Biochemist: Which surface of the target, a DUF1326 domain-containing protein, does this antibody Fv cover?

The target sequence is: MLRFGQPAAAHDAPTGWSYPFACCANYDCQEVPDASIVEGARGYEIRKTGELIPMSDKRVRQSPDGKFHWCAHQAGLDAGMTICLFVPPRGF

The starting Fv is: VH: QVQLVQSGAEVKKPGSSVKVSCKASGGTFEHSPFSWVRQAPGQGLEYLGWIVLVLDKIKYNEKFKGRVTITADKSTSTAYMELSSLRSEDTAVYYCARAIPSTYSNSYRLYWGQGTMVTVSS VL: DVVMTQSPLSLPVTLGQPASISCRSSQSLLRSEGDTALYWFQQRPGQSPRRLIYKVSNRDSGVPDRFSGSGSGTDFTLKISRVEAEDVGVYYCMQSFQDIPTFGQGTKLEIK

Modelled complex:
């Protein structure tokens, strides 16, 4: 649930839409090149970290701009692990 | 299989430095965050710091203020922790730990080295 | 720094009986992402630490279901429903809310 009237979402994508607060509370998100994410039968692999995210994982979200965006923890024991992965709509 | 093998025990004089190595096998070295934790004899656990290569980040416990240096060498799959200006209070077992993402979402496996005893005595 | 306070520090238990370990943090461990950065570790005699519970209540792979974690905000509990001989060791809670994690003092569990 997004809070109404919040003037700055936690972080804006380069293409002008706002990342949800649950994904980007601490500037956790970035647009990434297509080659950074490998789609296969088991799901999405984050090439940098080797993390595999199943297609049905609730962290997988549709990208409103057709680009990949990767949101990851920046500190703590789970640093580098995915908070949200925005993927292109079908056909990309 | 994932393994972390640390360098052997060291006996050091006050004022010197020690560099402990942690050789990793299994998985892709640069994908894993590495942490350094110590335990004085009969005492609890204390973080020294960590390195996360994929985020290009290193953080140190401020308690050690400039005495700890954490590095990693991708070509040898080895993480290092160096502690300078040693004091008797630094006598402890030093552990490295490595986090490897699980195939299941939102989790990882945490692997530990066998520990390296560092004794600081005059 | 966030201070983690455990009680009791020494916990003698009869085999087969339940055990409960309390951990309190000096501030809330709830992150803005909605999870709580509280972890439990076990260290058996002569061994390296082993994580048991991540994010308050999730058991790590291979951890028996007699171990459970609960709590919220600043107050957390690790429970063992039936203590077994292999459970002897020291248990630590740990916060990872800040950049540098901090551990509680440890609770030594032993069979009386």

Structural biologist: Mostly loops. Both chains surround the stretch from H73 to M81, and the heavy chain also reaches R47 to E51. Antibody residues carry H: or L: and are numbered sequentially along each chain, while target residues have no prefix. All the structures and changes in binding here come from computation, not measurement.

Biochemist: What does the first round, H:Y104S+L:M94I, do?

Structural biologist: It is predicted to be strongly beneficial and becomes the current lead. In CDR-L3, isoleucine rests against L77 as methionine did, while neither residue at H:104 holds a steady contact. H:Y47 and L:S96 now also pack around L77, and L:Y39 hydrogen-bonds to D78, though L:K55 loses its salt bridge there. A snugger leucine pocket may explain the gain, but neither replacement is tested alone.

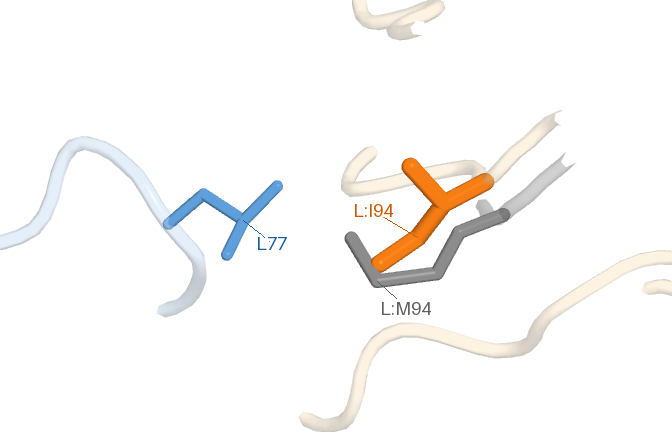
L:M94I beside L77, with the old side chain gray, the new one orange and target residues blue. In every panel, a dashed line is a polar contact in that particular model; the discussion ignores those that don't recur across predictions.

Biochemist: And L:Y39R+L:D99F?

Structural biologist: That pair is predicted to be strongly deleterious. No reliable pose emerges, so only the old contacts guide us. L:Y39 touched L77 and bonded to D78, while L:D99 lay against A75 and made a backbone hydrogen bond with G76. A charged arginine may suit the leucine's surroundings poorly.

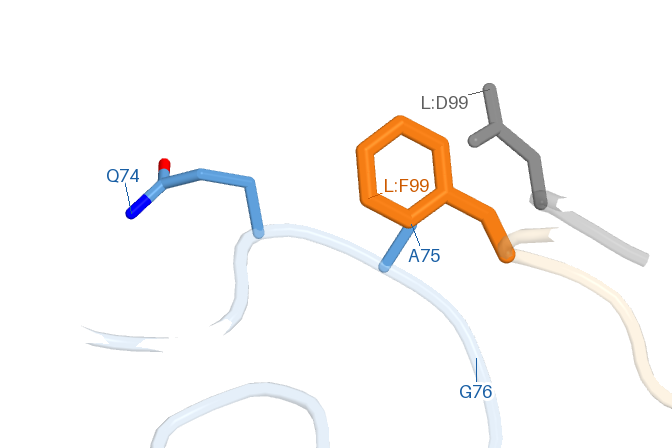
L:D99F near Q74, A75 and G76, with the variant overlaid on the earlier design's pose.

Biochemist: How about L:E33T+L:K55G?

Structural biologist: The prediction is strongly deleterious, again without a dependable structure. L:E33 hydrogen-bonded to H73 and leaned on I83, whereas L:K55 only grazed D78. Threonine may lack the reach, and glycine removes a positive charge near that aspartate.

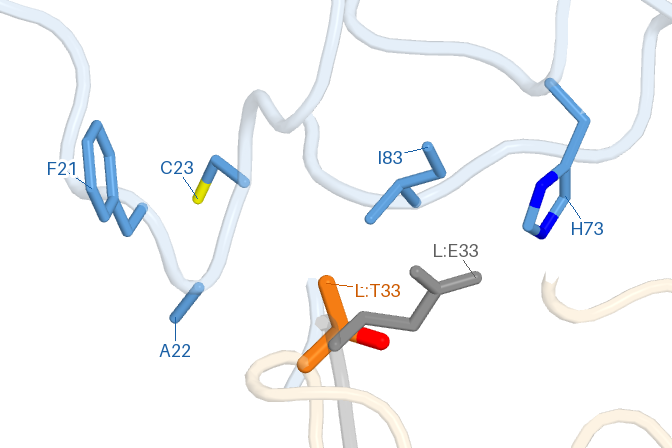
L:E33T with F21, A22, C23, H73 and I83.

Biochemist: What happens with L:R31Y+L:K55N?

Structural biologist: These replacements are predicted to be strongly deleterious, and the new contacts are uncertain. L:R31, in CDR-L1, formed a salt bridge with D78 that tyrosine cannot make. Removing two positive charges near D78 is a plausible cause.

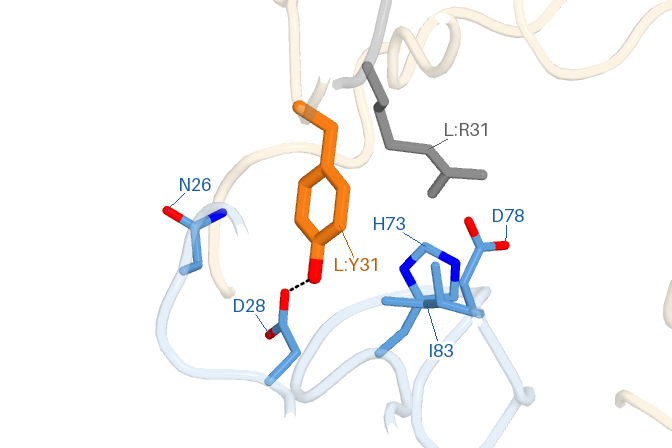
L:R31Y with N26, D28, H73, D78 and I83.

Biochemist: What of H:P33L+H:Y108R?

Structural biologist: This round is predicted to be beneficial, and both replacements join the current lead. In CDR-H1, proline only brushed A79, whereas leucine reaches L77. In CDR-H3, tyrosine lay against L77, D78 and M81, hydrogen-bonding to the first two. Arginine keeps M81 and bonds to the backbone of L77, D78 and A79. Its several hydrogen-bond donors probably suit the loop's carbonyls, although either replacement could be responsible.

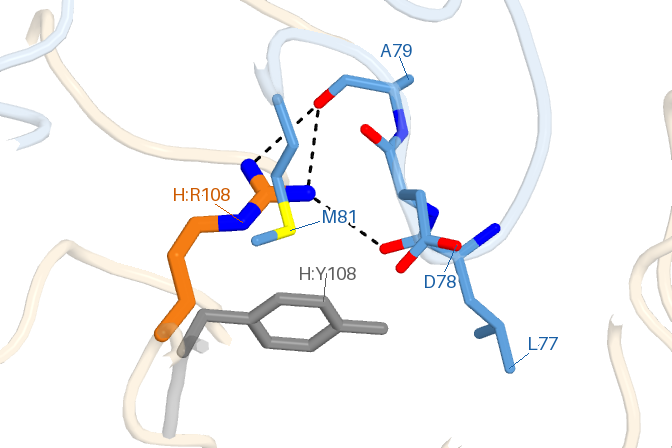
H:Y108R with L77, D78, A79 and M81.

Biochemist: And H:R108Y+L:I94M?

Structural biologist: Restoring those starting residues is predicted to be strongly deleterious. The complex cannot be placed with confidence, but the pair removes the arginine that gripped the loop's backbone and the isoleucine beside L77. Their separate costs are unknown.

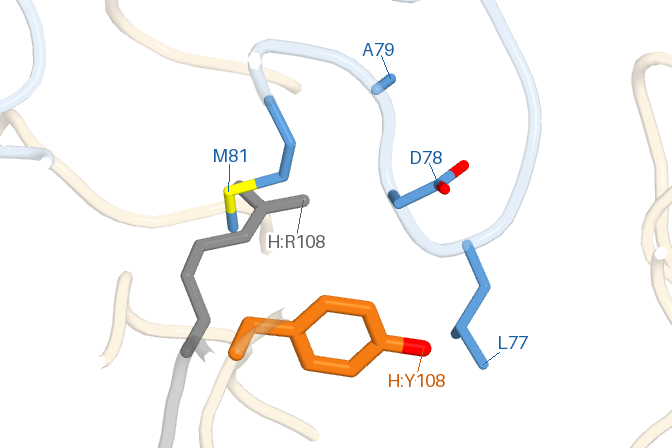
H:R108Y with L77, D78, A79 and M81.

Biochemist: How does L:E33Y+L:D99V fare?

Structural biologist: It is predicted to be neutral, so the current lead stays. Tyrosine still meets H73 and I83, spreads across A22 to A25, and hydrogen-bonds to D28. Valine keeps the A75 contact but loses the backbone bond to G76. A gain and a loss may be cancelling.

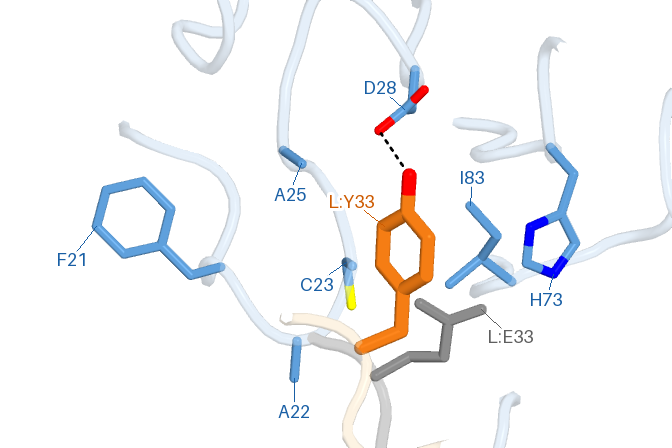
L:E33Y with F21, A22, C23, A25, D28, H73 and I83.

Biochemist: What about H:E30R+H:V54I?

Structural biologist: A strongly deleterious effect is predicted. In CDR-H2, valine touched K48 and T49, but isoleucine keeps only T49. Glutamate at H:30 skimmed K48, and arginine now sits near both R47 and K48, where like charges may repel. H:R108 also loses its bond to the D78 backbone.

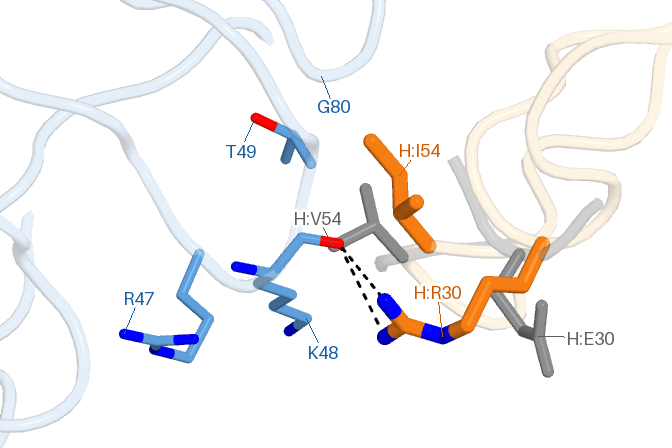
H:E30R+H:V54I with R47, K48, T49 and G80.

Biochemist: And H:S105G+L:E33Y?

Structural biologist: This combination is predicted to be beneficial and becomes the current lead. Tyrosine again covers A22 to A25 and bonds to D28, this time with L:D99 retained. Serine at H:105 had no lasting contact, but glycine forms a backbone-to-backbone hydrogen bond with L52, perhaps because its flexibility lets CDR-H3 approach that strand. Both may contribute.

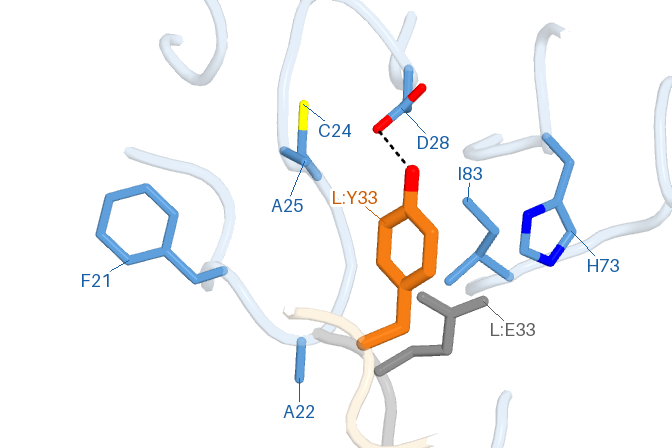
L:E33Y with F21, A22, C24, A25, D28, H73 and I83.

Biochemist: What comes of H:V54T+L:R31G?

Structural biologist: That is predicted to be strongly deleterious. Threonine preserves valine's contacts and adds a backbone hydrogen bond to K48, but glycine gives up the D78 salt bridge, and H:L33 leaves L77 and A79. The bridge is a likely culprit, since both rounds removing L:R31 fare badly.

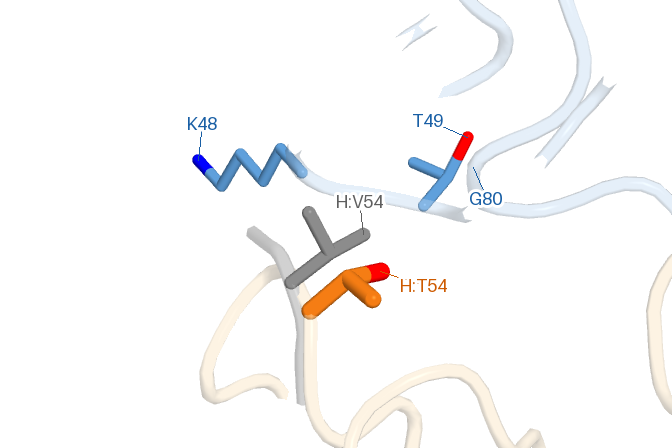
H:V54T with K48, T49 and G80.

Biochemist: How about H:L33T+L:Y33D?

Structural biologist: The pair is predicted to be deleterious. Threonine loses L77 and scarcely reaches A79. Aspartate retains H73 and I83 but abandons A22 to A25 and D28. H:R108 also loses bonds to the target backbone. Small polar side chains seem unable to fill these sites.

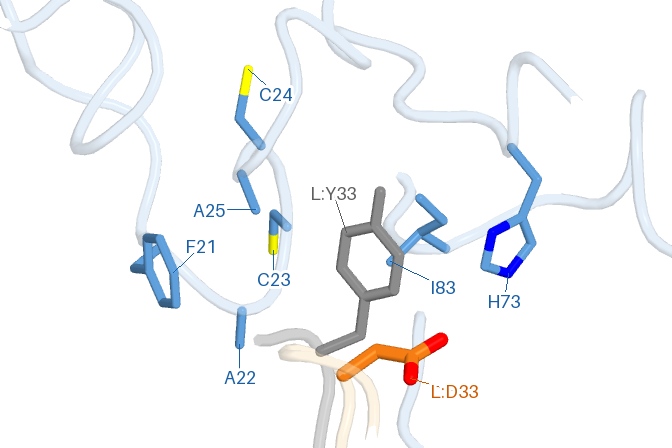
L:Y33D with F21 to A25, H73 and I83.

Biochemist: And H:P101L+L:Q98E?

Structural biologist: The prediction is neutral, and neither is kept. Leucine adds M81 to proline's contacts with G50 and E51, while H:L33 loses A79. Neither residue at L:98 engages the target steadily. L:K55 regains its D78 salt bridge, so the contacts do not readily explain the lack of gain.

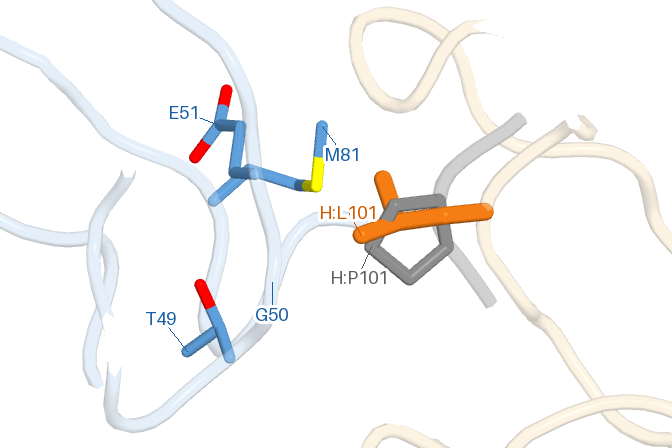
H:P101L with T49, G50, E51 and M81.

Biochemist: What does L:Y33L+L:Y39A do?

Structural biologist: Removing both tyrosines is predicted to be strongly deleterious. Leucine holds only A22 and I83 of the broad patch under L:Y33, and alanine loses both L77 and the hydrogen bond to D78. Each site probably benefits from a ring that packs and a hydroxyl that bonds.

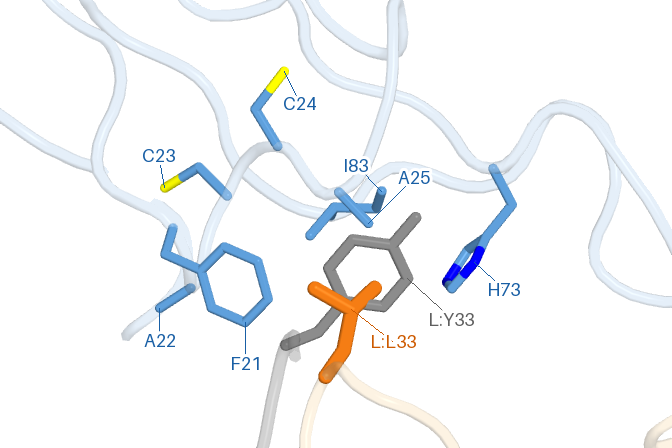
L:Y33L with F21 to A25, H73 and I83.

Biochemist: And H:R108F+L:Y33D?

Structural biologist: It is predicted to be strongly deleterious. Phenylalanine lies against L77, D78 and M81 but cannot donate arginine's hydrogen bonds. Aspartate makes only glancing contact with A22, H73 and I83. Bulk at H:108 may not suffice, though the lost tyrosine confounds that reading.

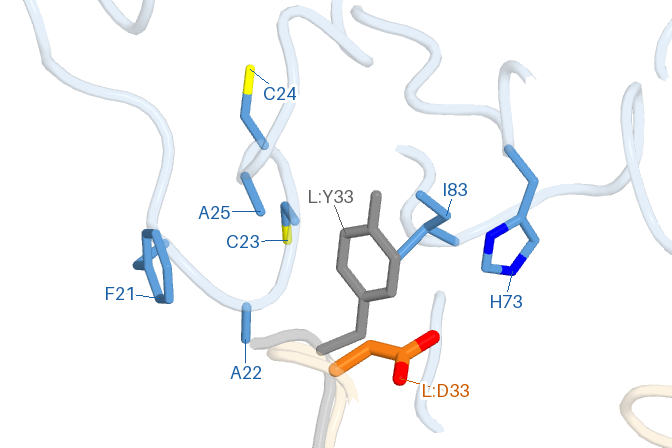
L:Y33D with F21 to A25, H73 and I83.

Biochemist: What about H:K57R+L:D99E?

Structural biologist: These are predicted to be neutral, leaving the current lead in place. Lysine hydrogen-bonded to Q74, and arginine bonds to its backbone. Glutamate reproduces aspartate's contacts with A75 and G76. Keeping the same charges and partners probably explains the similar result.

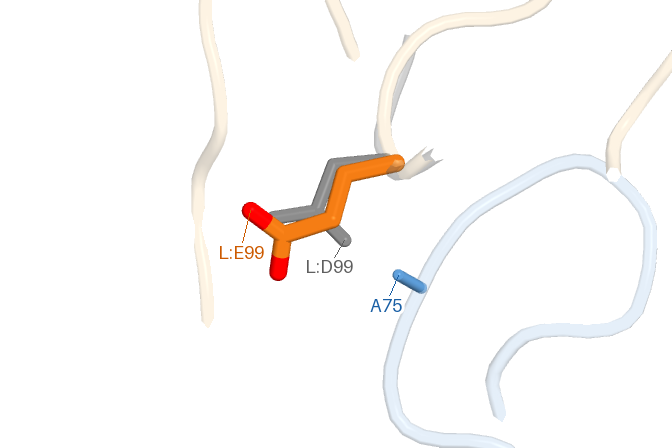
L:D99E beside A75.

Biochemist: Which design comes out best overall?

Structural biologist: The one carrying H:P33L+H:Y104S+H:S105G+H:Y108R+L:E33Y+L:M94I, which is predicted, with a confident interface, to bind far better than the start.

Its sequence is: VH: QVQLVQSGAEVKKPGSSVKVSCKASGGTFEHSLFSWVRQAPGQGLEYLGWIVLVLDKIKYNEKFKGRVTITADKSTSTAYMELSSLRSEDTAVYYCARAIPSTSGNSRRLYWGQGTMVTVSS VL: DVVMTQSPLSLPVTLGQPASISCRSSQSLLRSYGDTALYWFQQRPGQSPRRLIYKVSNRDSGVPDRFSGSGSGTDFTLKISRVEAEDVGVYYCIQSFQDIPTFGQGTKLEIK

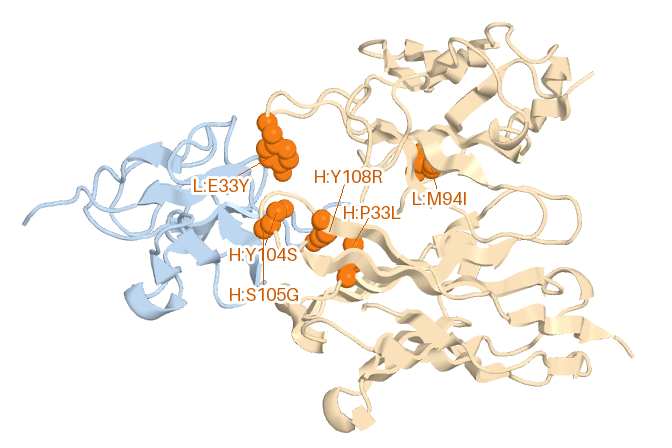
The whole final complex, with the target pale blue, the binder pale orange and side chains that differ from the start as orange spheres.

Biochemist: So what does this target want from a binder?

Structural biologist: The predictions favor enclosing L77 with aliphatic and aromatic side chains, here H:L33, H:Y47, L:Y39 and L:I94. They favor meeting D78 with the positive charge of L:R31 and a hydrogen bond from L:Y39, while H:R108 donates hydrogen bonds to the loop's backbone. Around that core, they prefer tyrosine at L:33 to cover A22 to A25 and reach D28, and glycine at H:105 beside L52.

They disfavor stripping positive charge from around D78, shrinking the tyrosines at L:33 and L:39, putting an aromatic ring at H:108 and, possibly, adding positive charge near R47 and K48. Replacements that preserve charge at H:57 and L:99 appear tolerated. Because every round changes two residues, each single-position preference remains an inference.